Designing a minibinder against a PTS EIIA protein

The target was a PTS EIIA type-2 domain-containing protein from Coriobacteriales: MSDFVQASHVFLDNPAKNVDEALEFLSRKAVELGVADDERAVLDAFKAREAEGTTGMMSGFAIPHAKSAAVKEATVMVVKFAGDVEWESMDDKPIVVAIALLVPGAEAGTTHLQLLSKVAVMLMDEGFRNDVLGATDEASIAERINSKLD

The starting design was a 71-residue minibinder: NNMTPEELIKKIEELEKESREKYEEYIGKDSSELEPIFELARILAKSGQAKRLQRTVDWLRDVLEDIDAQQ

Here is the predicted structure of the unmutated complex.
């Protein structure tokens, strides 16, 4: 899966100010990219997961996820935000990057868990976090994530 | 209603044990595939503060729900 994340799935300088705006952006882009066919269903899935407990993880990273029949194939999308985002995190640090996981409803548990495990490895890697936080172009972020998905 | 840090730490351990057992039972794969999830949970829990421990419990509860859905 060395090209699982495409540069077109990475968005820089996003102006969202809170989690709701971030999830609305992700849901809109999922449909625009053809990854999903129902923006409201994707947004509802993101919100349903967020309501069970924050997806703001650590060191400025969040892992929002949507498990929905509206999602056509398992997809990772990345957003770097332009400024501070009001998003509760597990270490109380402000969120600046979201690595979003979208999975089709039929594959939700197994595919989601495998992706989540790989993203957990990414977040525990200080070099990975620094590379993403310092990156200035979409392709370099996509390549860095794809190197970890191998 | 409000769990103590000790109760929350124990709950984290119980969630990991149950998740590993059910992952092997329902999905039929080695639970070592979940090790990064549990390692991250231990990092998130290291402060010992009740609020952060509760967030970690909530996250692991969601992991277990995803596993349960595979039955």
């Amino acid at each position: 899966m060395s090209d699982f994340v495409q540069a077109s799935h990475v968005f820089l300088d996003n102006p969202a100010k809170n989690v709701d705006e971030a999830l609305e952006f992700l849901s809109r882009k999922a449909v625009e990219l053809g990854v999903a066919d129902d923006e409201r269903a994707v947004l509802d899935a993101f919100k349903a997961r967020e309501a069970e407990g924050t997806t703001g993880m650590m060191s400025g990273f969040a892992i929002p996820h949507a498990k929905s029949a509206a999602v056509k194939e398992a997809t990772v999308m990345v957003v770097k935000f332009a400024g501070d985002v009001e998003w509760e995190s597990m270490d109380d640090k402000p969120i600046v990057v979201a690595i979003a996981l979208l999975v089709p409803g039929a594959e939700a548990g197994t595919t989601h868990l495998q992706l989540l495990s790989k993203v957990a490895v990414m977040l525990m890697d200080e070099g990975f976090r620094n590379d993403v936080l310092g990156a200035t172009d979409e392709a370099s972020i996509a390549e860095r994530i794809n190197s970890k998905l191998d | 209603n409000n769990m103590t840090p000790e109760e929350l730490i124990k709950k984290i351990e119980e969630l990991e044990k149950e998740s590993r057992e059910k992952y092997e039972e329902y999905i039929g794969k080695d639970s070592s595939e979940l090790e990064p999830i549990f390692e991250l949970a231990r990092i998130l829990a290291k402060s010992g503060q009740a609020k952060r421990l509760q967030r970690t419990v909530d996250w692991l509860r969601d992991v277990l729900e995803d596993i349960d859905a595979q039955q």

The site combined a hydrophobic surface (target M57, M58, M90, L113, L116, A120, V121 and M124) with an acidic loop carrying E88, D91 and D92, and a polar group of R49, E52, K67 and H112. The binder met it mainly with its second and third helices. All the structures and binding effects here were computed, and none was measured. Each trial was made from the best design so far, which I call the baseline.

Trial 1 combined P36→R and E39→V in helix 2 with R52→F in helix 3. The proline had rested on target S117 and V121 and the glutamate on M124, while the arginine had hydrogen-bonded to the backbone of target D91 and paired with D92. If I had to sum up the prediction, it would be far worse. No reliable bound arrangement emerged. Putting a phenyl ring in place of a positive charge beside the acidic loop may have hurt, but the three changes could not be separated.

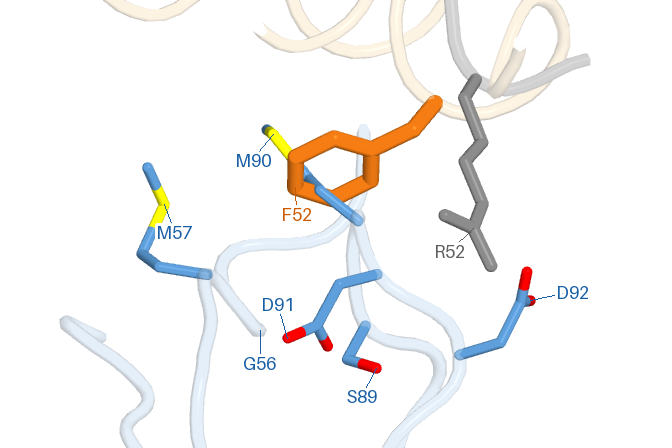
R52→F laid onto the baseline's pose near target M90, D91 and D92, with the old side chain gray, the new one orange and target residues blue. These views use one predicted model apiece and draw its polar contacts as dashes; the text follows the consensus of the predictions, so the two can differ.

Trial 2 made Q70→L at the end of helix 3, where the glutamine had touched target G109 and hydrogen-bonded to T110. Against the baseline, this was predicted to give a better binder. The leucine lay against target G109, T110 and L113, although binder L40 lost touch with target M58. Nonpolar packing at this edge apparently made up for the hydrogen bond, and the change was carried forward.

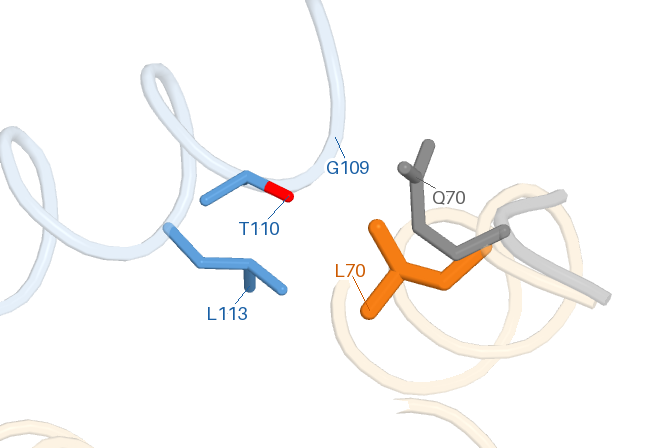
Q70→L beside target G109, T110 and L113.

Trial 3 made W59→Y in the middle of helix 3, where the tryptophan had spanned target M57, M90 and L116. On this prediction, binding would be about the same. The tyrosine kept only the contact with target M57, so a smaller aromatic ring seemed sufficient. The baseline retained its tryptophan.

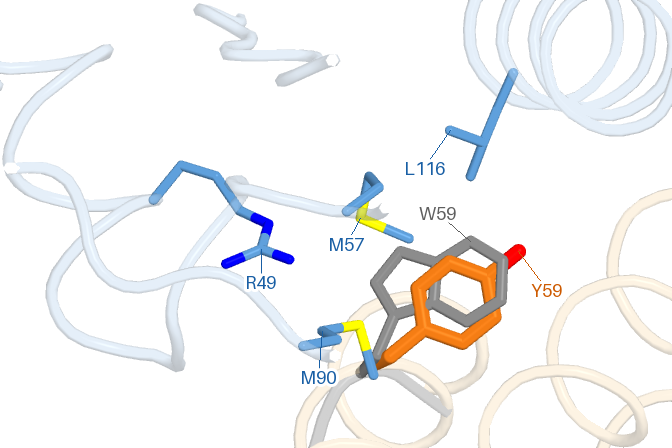
W59→Y among target R49, M57, M90 and L116.

Trial 4 combined E39→Q in helix 2 with E65→Y and D66→N in helix 3. Binder E39 had touched target M124, and binder E65 had sat near the like charge of target E52. The aspartate had formed a salt bridge with target K67, hydrogen-bonded to H112 and leaned on H112 and L113. In modelled binding, the variant was far inferior to the baseline, with no dependable placement on the target. I suspected the loss of the aspartate's charge, though either other change could have contributed.

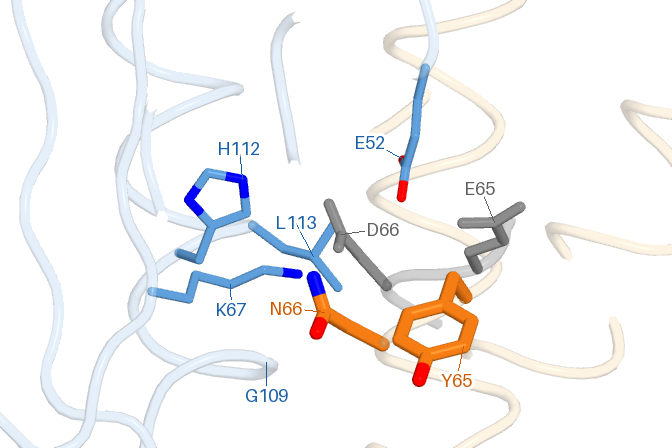
D66→N and E65→Y laid onto the baseline's pose near target E52, K67, H112 and L113.

Trial 5 made L40→V in helix 2, where the leucine had sat against target A120 and M124. Predicted affinity fell. The valine still reached both residues, but binder Y23 lost target L113 and binder P36 lost target S117. The shorter, β-branched side chain may have altered how the helices settled on the surface.

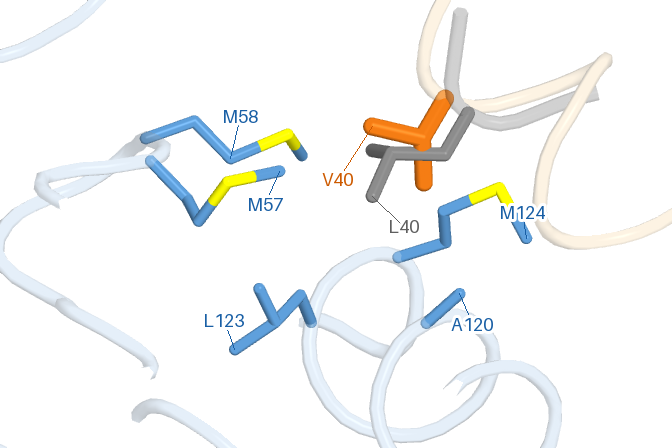
L40→V near target M58, A120, L123 and M124.

Trial 6 made W59→S, replacing the ring that lay across target M57, M90 and L116. This was predicted to reduce affinity sharply, and no convincing complex formed. Since tyrosine had been tolerated, the position probably needed a large side chain to cover the hydrophobic surface, which a small, polar serine could not do.

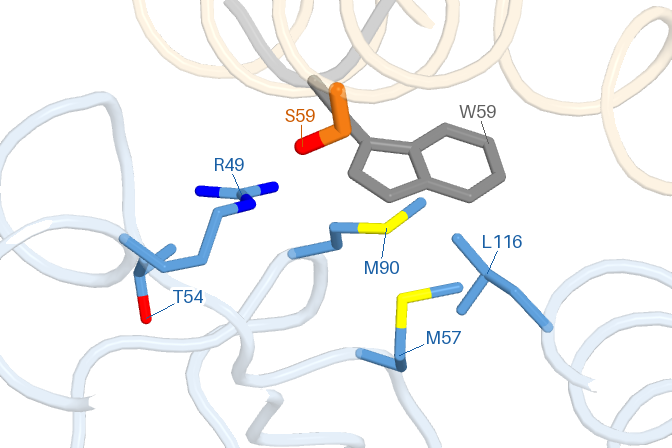
W59→S near target M57, M90 and L116.

Trial 7 made I67→Q in helix 3, where the isoleucine had touched target L113. In short, the computed result was much worse. The binder's position became too uncertain to assign contacts. An amide was probably a poor partner for the target's leucine, and it may also have disturbed packing between the binder's own helices.

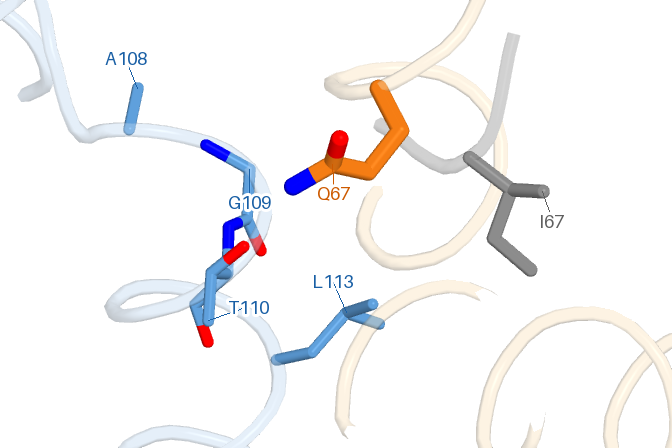
I67→Q near target G109, T110 and L113.

Trial 8 made one change in each helix: Y23→K, L44→F and D66→E. The tyrosine had touched target L113, the leucine target M58 and M90, and the aspartate target K67, H112 and L113. Together they were predicted to leave a far poorer binder than the baseline, without a trustworthy bound structure. Lost aromatic packing, crowding among the methionines and an overlong acidic side chain were all plausible causes.

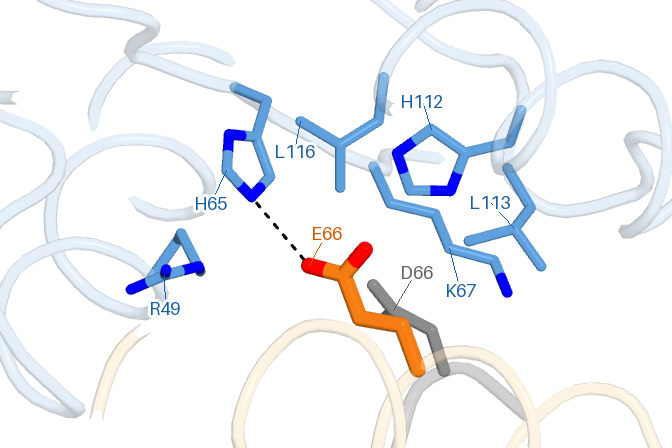
D66→E near target H65, K67, H112 and L113.

Trial 9 made R55→Y in helix 3. The arginine had lain along target E88 and M90, formed salt bridges with E88 and D92, and hydrogen-bonded to the backbone of S89 and M90. On this prediction, binding would be weaker. The tyrosine touched target T54, E88 and M90 and hydrogen-bonded to E88, which also gained a salt bridge from binder K51. A neutral ring apparently could not replace a positive group that engaged both the loop's acids and its backbone.

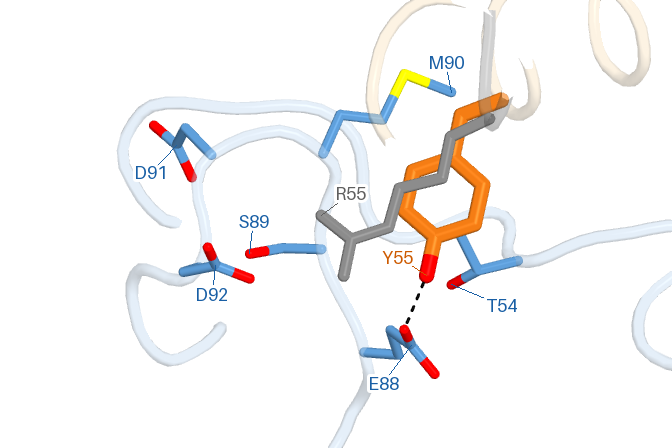
R55→Y beside target T54, E88, S89, M90 and D92.

Trial 10 made L40→Y at the helix 2 position facing target A120 and M124. For binding, the variant was expected to be far inferior to the baseline, and it could not be placed with confidence. The ring was probably too bulky or its hydroxyl too polar. Taken with the valine result, this suggested a space closely fitted to leucine.

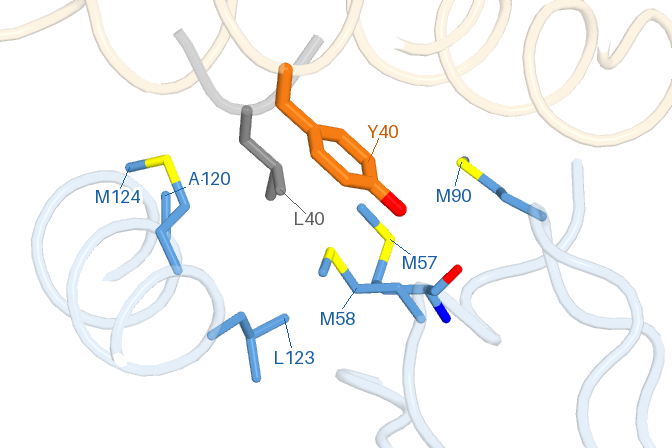
L40→Y laid onto the baseline's pose near target M58, A120, L123 and M124.

Trial 11 combined L44→M in helix 2 with R52→H and D62→S in helix 3. The leucine had touched target M58 and M90, and the arginine had engaged target M90, D91 and D92. The aspartate had paired with target R49 but sat close to the negative E52. Predicted affinity rose, and all three changes entered the baseline.

The methionine lay against target M57 and M90. The histidine fitted along target M90, D91 and D92, hydrogen-bonding to the M90 backbone and to D92, while the serine hydrogen-bonded to both target R49 and E52. Elsewhere, binder I43 reached target M58, binder K51 paired with target D92, and binder R55 touched target T54. Relief of charge repulsion and a closer fit around the acidic loop may both have helped, but no single change could be credited.

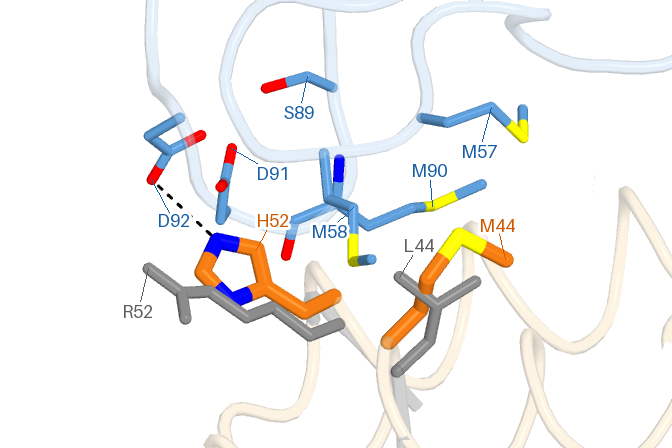
R52→H and L44→M near target M57, M58, M90, D91 and D92.

Trial 12 combined M44→L, S62→Y and D66→Y. The methionine had touched target M57 and M90, the serine had linked target R49 and E52, and the aspartate had held target K67 and H112. Compared with the new baseline, the set was predicted to reduce affinity. The leucine touched target M57, M58 and M90. Binder Y62 met target R49 and H65 and hydrogen-bonded to H112, while binder Y66 lay on target H112 and L113. The added packing perhaps failed to repay the lost polar bonds to target R49, E52 and K67. Binder L70 also came away from target T110.

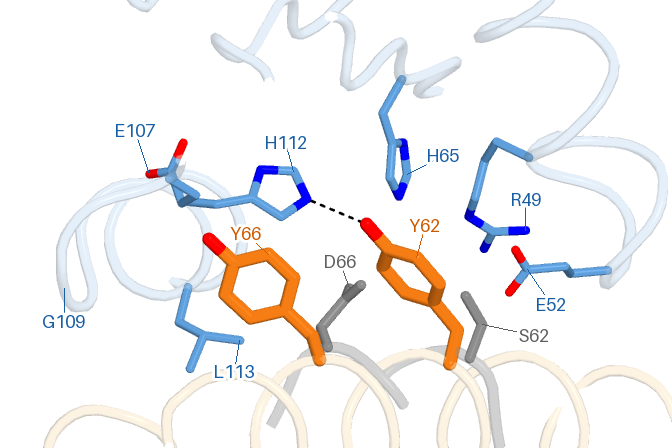
D66→Y and S62→Y near target R49, E52, H65, H112 and L113.

Trial 13 combined P36→D, R55→Q and E65→K. The proline had rested on target S117 and V121, the arginine had gripped the acidic loop and touched target T54, and the glutamate had sat near target E52. In a word, the prediction was worse. The aspartate kept only target V121, the glutamine hydrogen-bonded to target E88 and touched M90, and the lysine formed a salt bridge with target E52. Losing the arginine's salt bridges may have outweighed that new pairing, in keeping with trial 9, though replacing the proline could also have mattered.

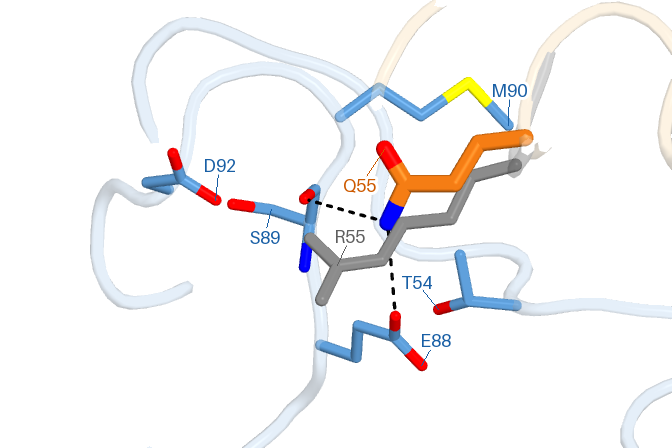
R55→Q beside target E88, S89, M90 and D92.

Trial 14 made V63→I, D66→Y and A69→M, all in helix 3. The valine had only grazed target L113 and L116, the aspartate had bonded to target K67 and H112, and the alanine had had no consistent partner. The result was predicted to be a poorer binder than the baseline. The isoleucine remained marginal and the methionine reached target K67. The tyrosine hydrogen-bonded to target H65 and lay against it, H112, L113 and L116, while binder W59 exchanged target L116 for target I63. Again, added bulk may not have compensated for the missing salt bridge to target K67, although that loss was not isolated.

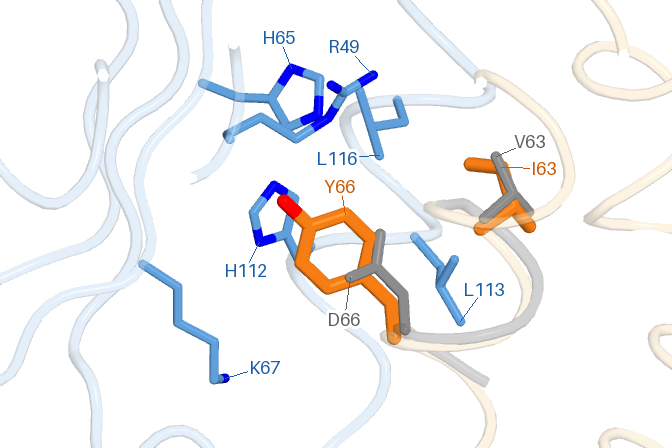
D66→Y and V63→I near target H65, K67, H112, L113 and L116.

Trial 15 made L70→H, where the leucine in this baseline touched target G109 and T110. On this prediction, binding would be little different. The histidine kept both contacts and hydrogen-bonded to the backbone of target G109, so the position did not seem to require a purely hydrophobic residue. The contacts did not explain why histidine matched leucine when glutamine had not. The baseline kept its leucine.

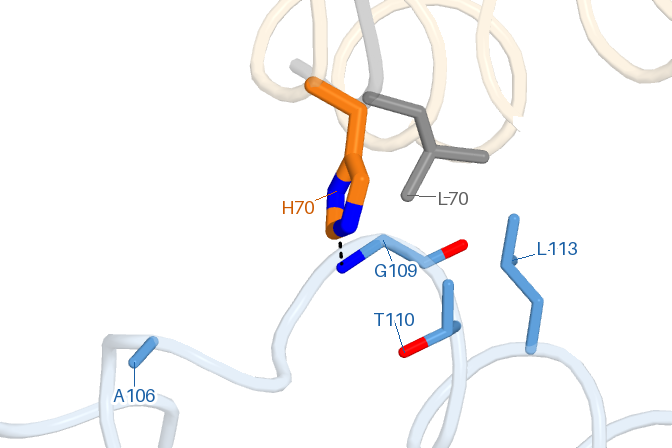
L70→H beside target G109, T110 and L113.

Trial 16 made A69→V near the end of helix 3, where the alanine had made no lasting contact with the target. In predicted binding, the variant was on par with the baseline. The valine found no steady partner either, which probably explained the lack of effect, and the alanine stayed.

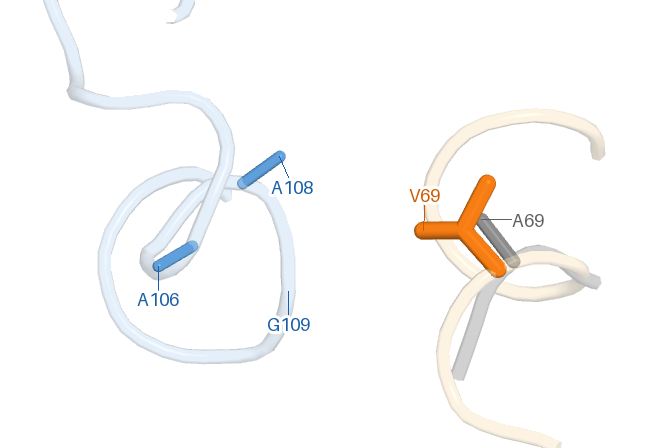
A69→V near target A106, A108 and G109.

The best design overall came from trial 11. It carried L44→M, R52→H, D62→S and Q70→L, had a confidently modelled interface, and was predicted to bind better than the start. Its sequence was: NNMTPEELIKKIEELEKESREKYEEYIGKDSSELEPIFELARIMAKSGQAKHLQRTVDWLRSVLEDIDALQ

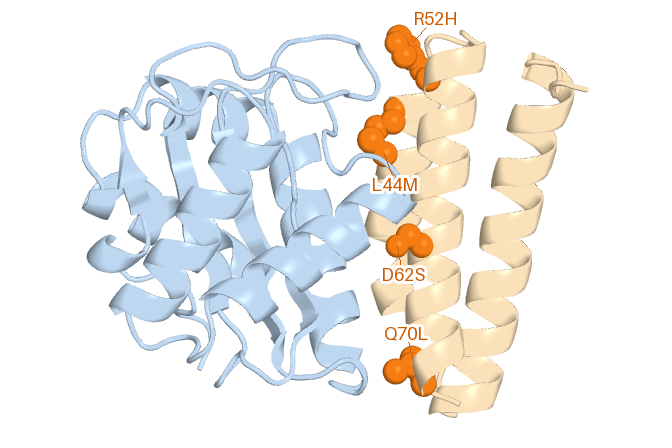
The final complex, with the target pale blue, the binder pale orange and the side chains that differ from the start as orange spheres.

For this target, the predictions favored well-fitted nonpolar side chains over the methionines and leucines of the site. The clearest cases in the binder were leucine at 40 against target A120 and M124, tryptophan or tyrosine at 59 over target M57, and isoleucine at 67 against target L113. Binder Y23, P36, I37, I43 and M44 extended that surface, and leucine or histidine at 70 suited the edge at target G109 and T110.

At the target's acidic loop, the predictions favored arginine at binder position 55. Histidine at 52 and a small, neutral serine at 62, between target R49 and E52, were favored as a set with methionine at 44. Aspartate at 66, facing target K67 and H112, looked worth keeping, since every variant that replaced it fared worse, though always alongside other changes. The predictions argued against shrinking or enlarging binder L40, putting serine at 59 or a polar amide at 67, and removing the charge at 55. Extra aromatic packing did not appear to substitute for well-placed charge pairs.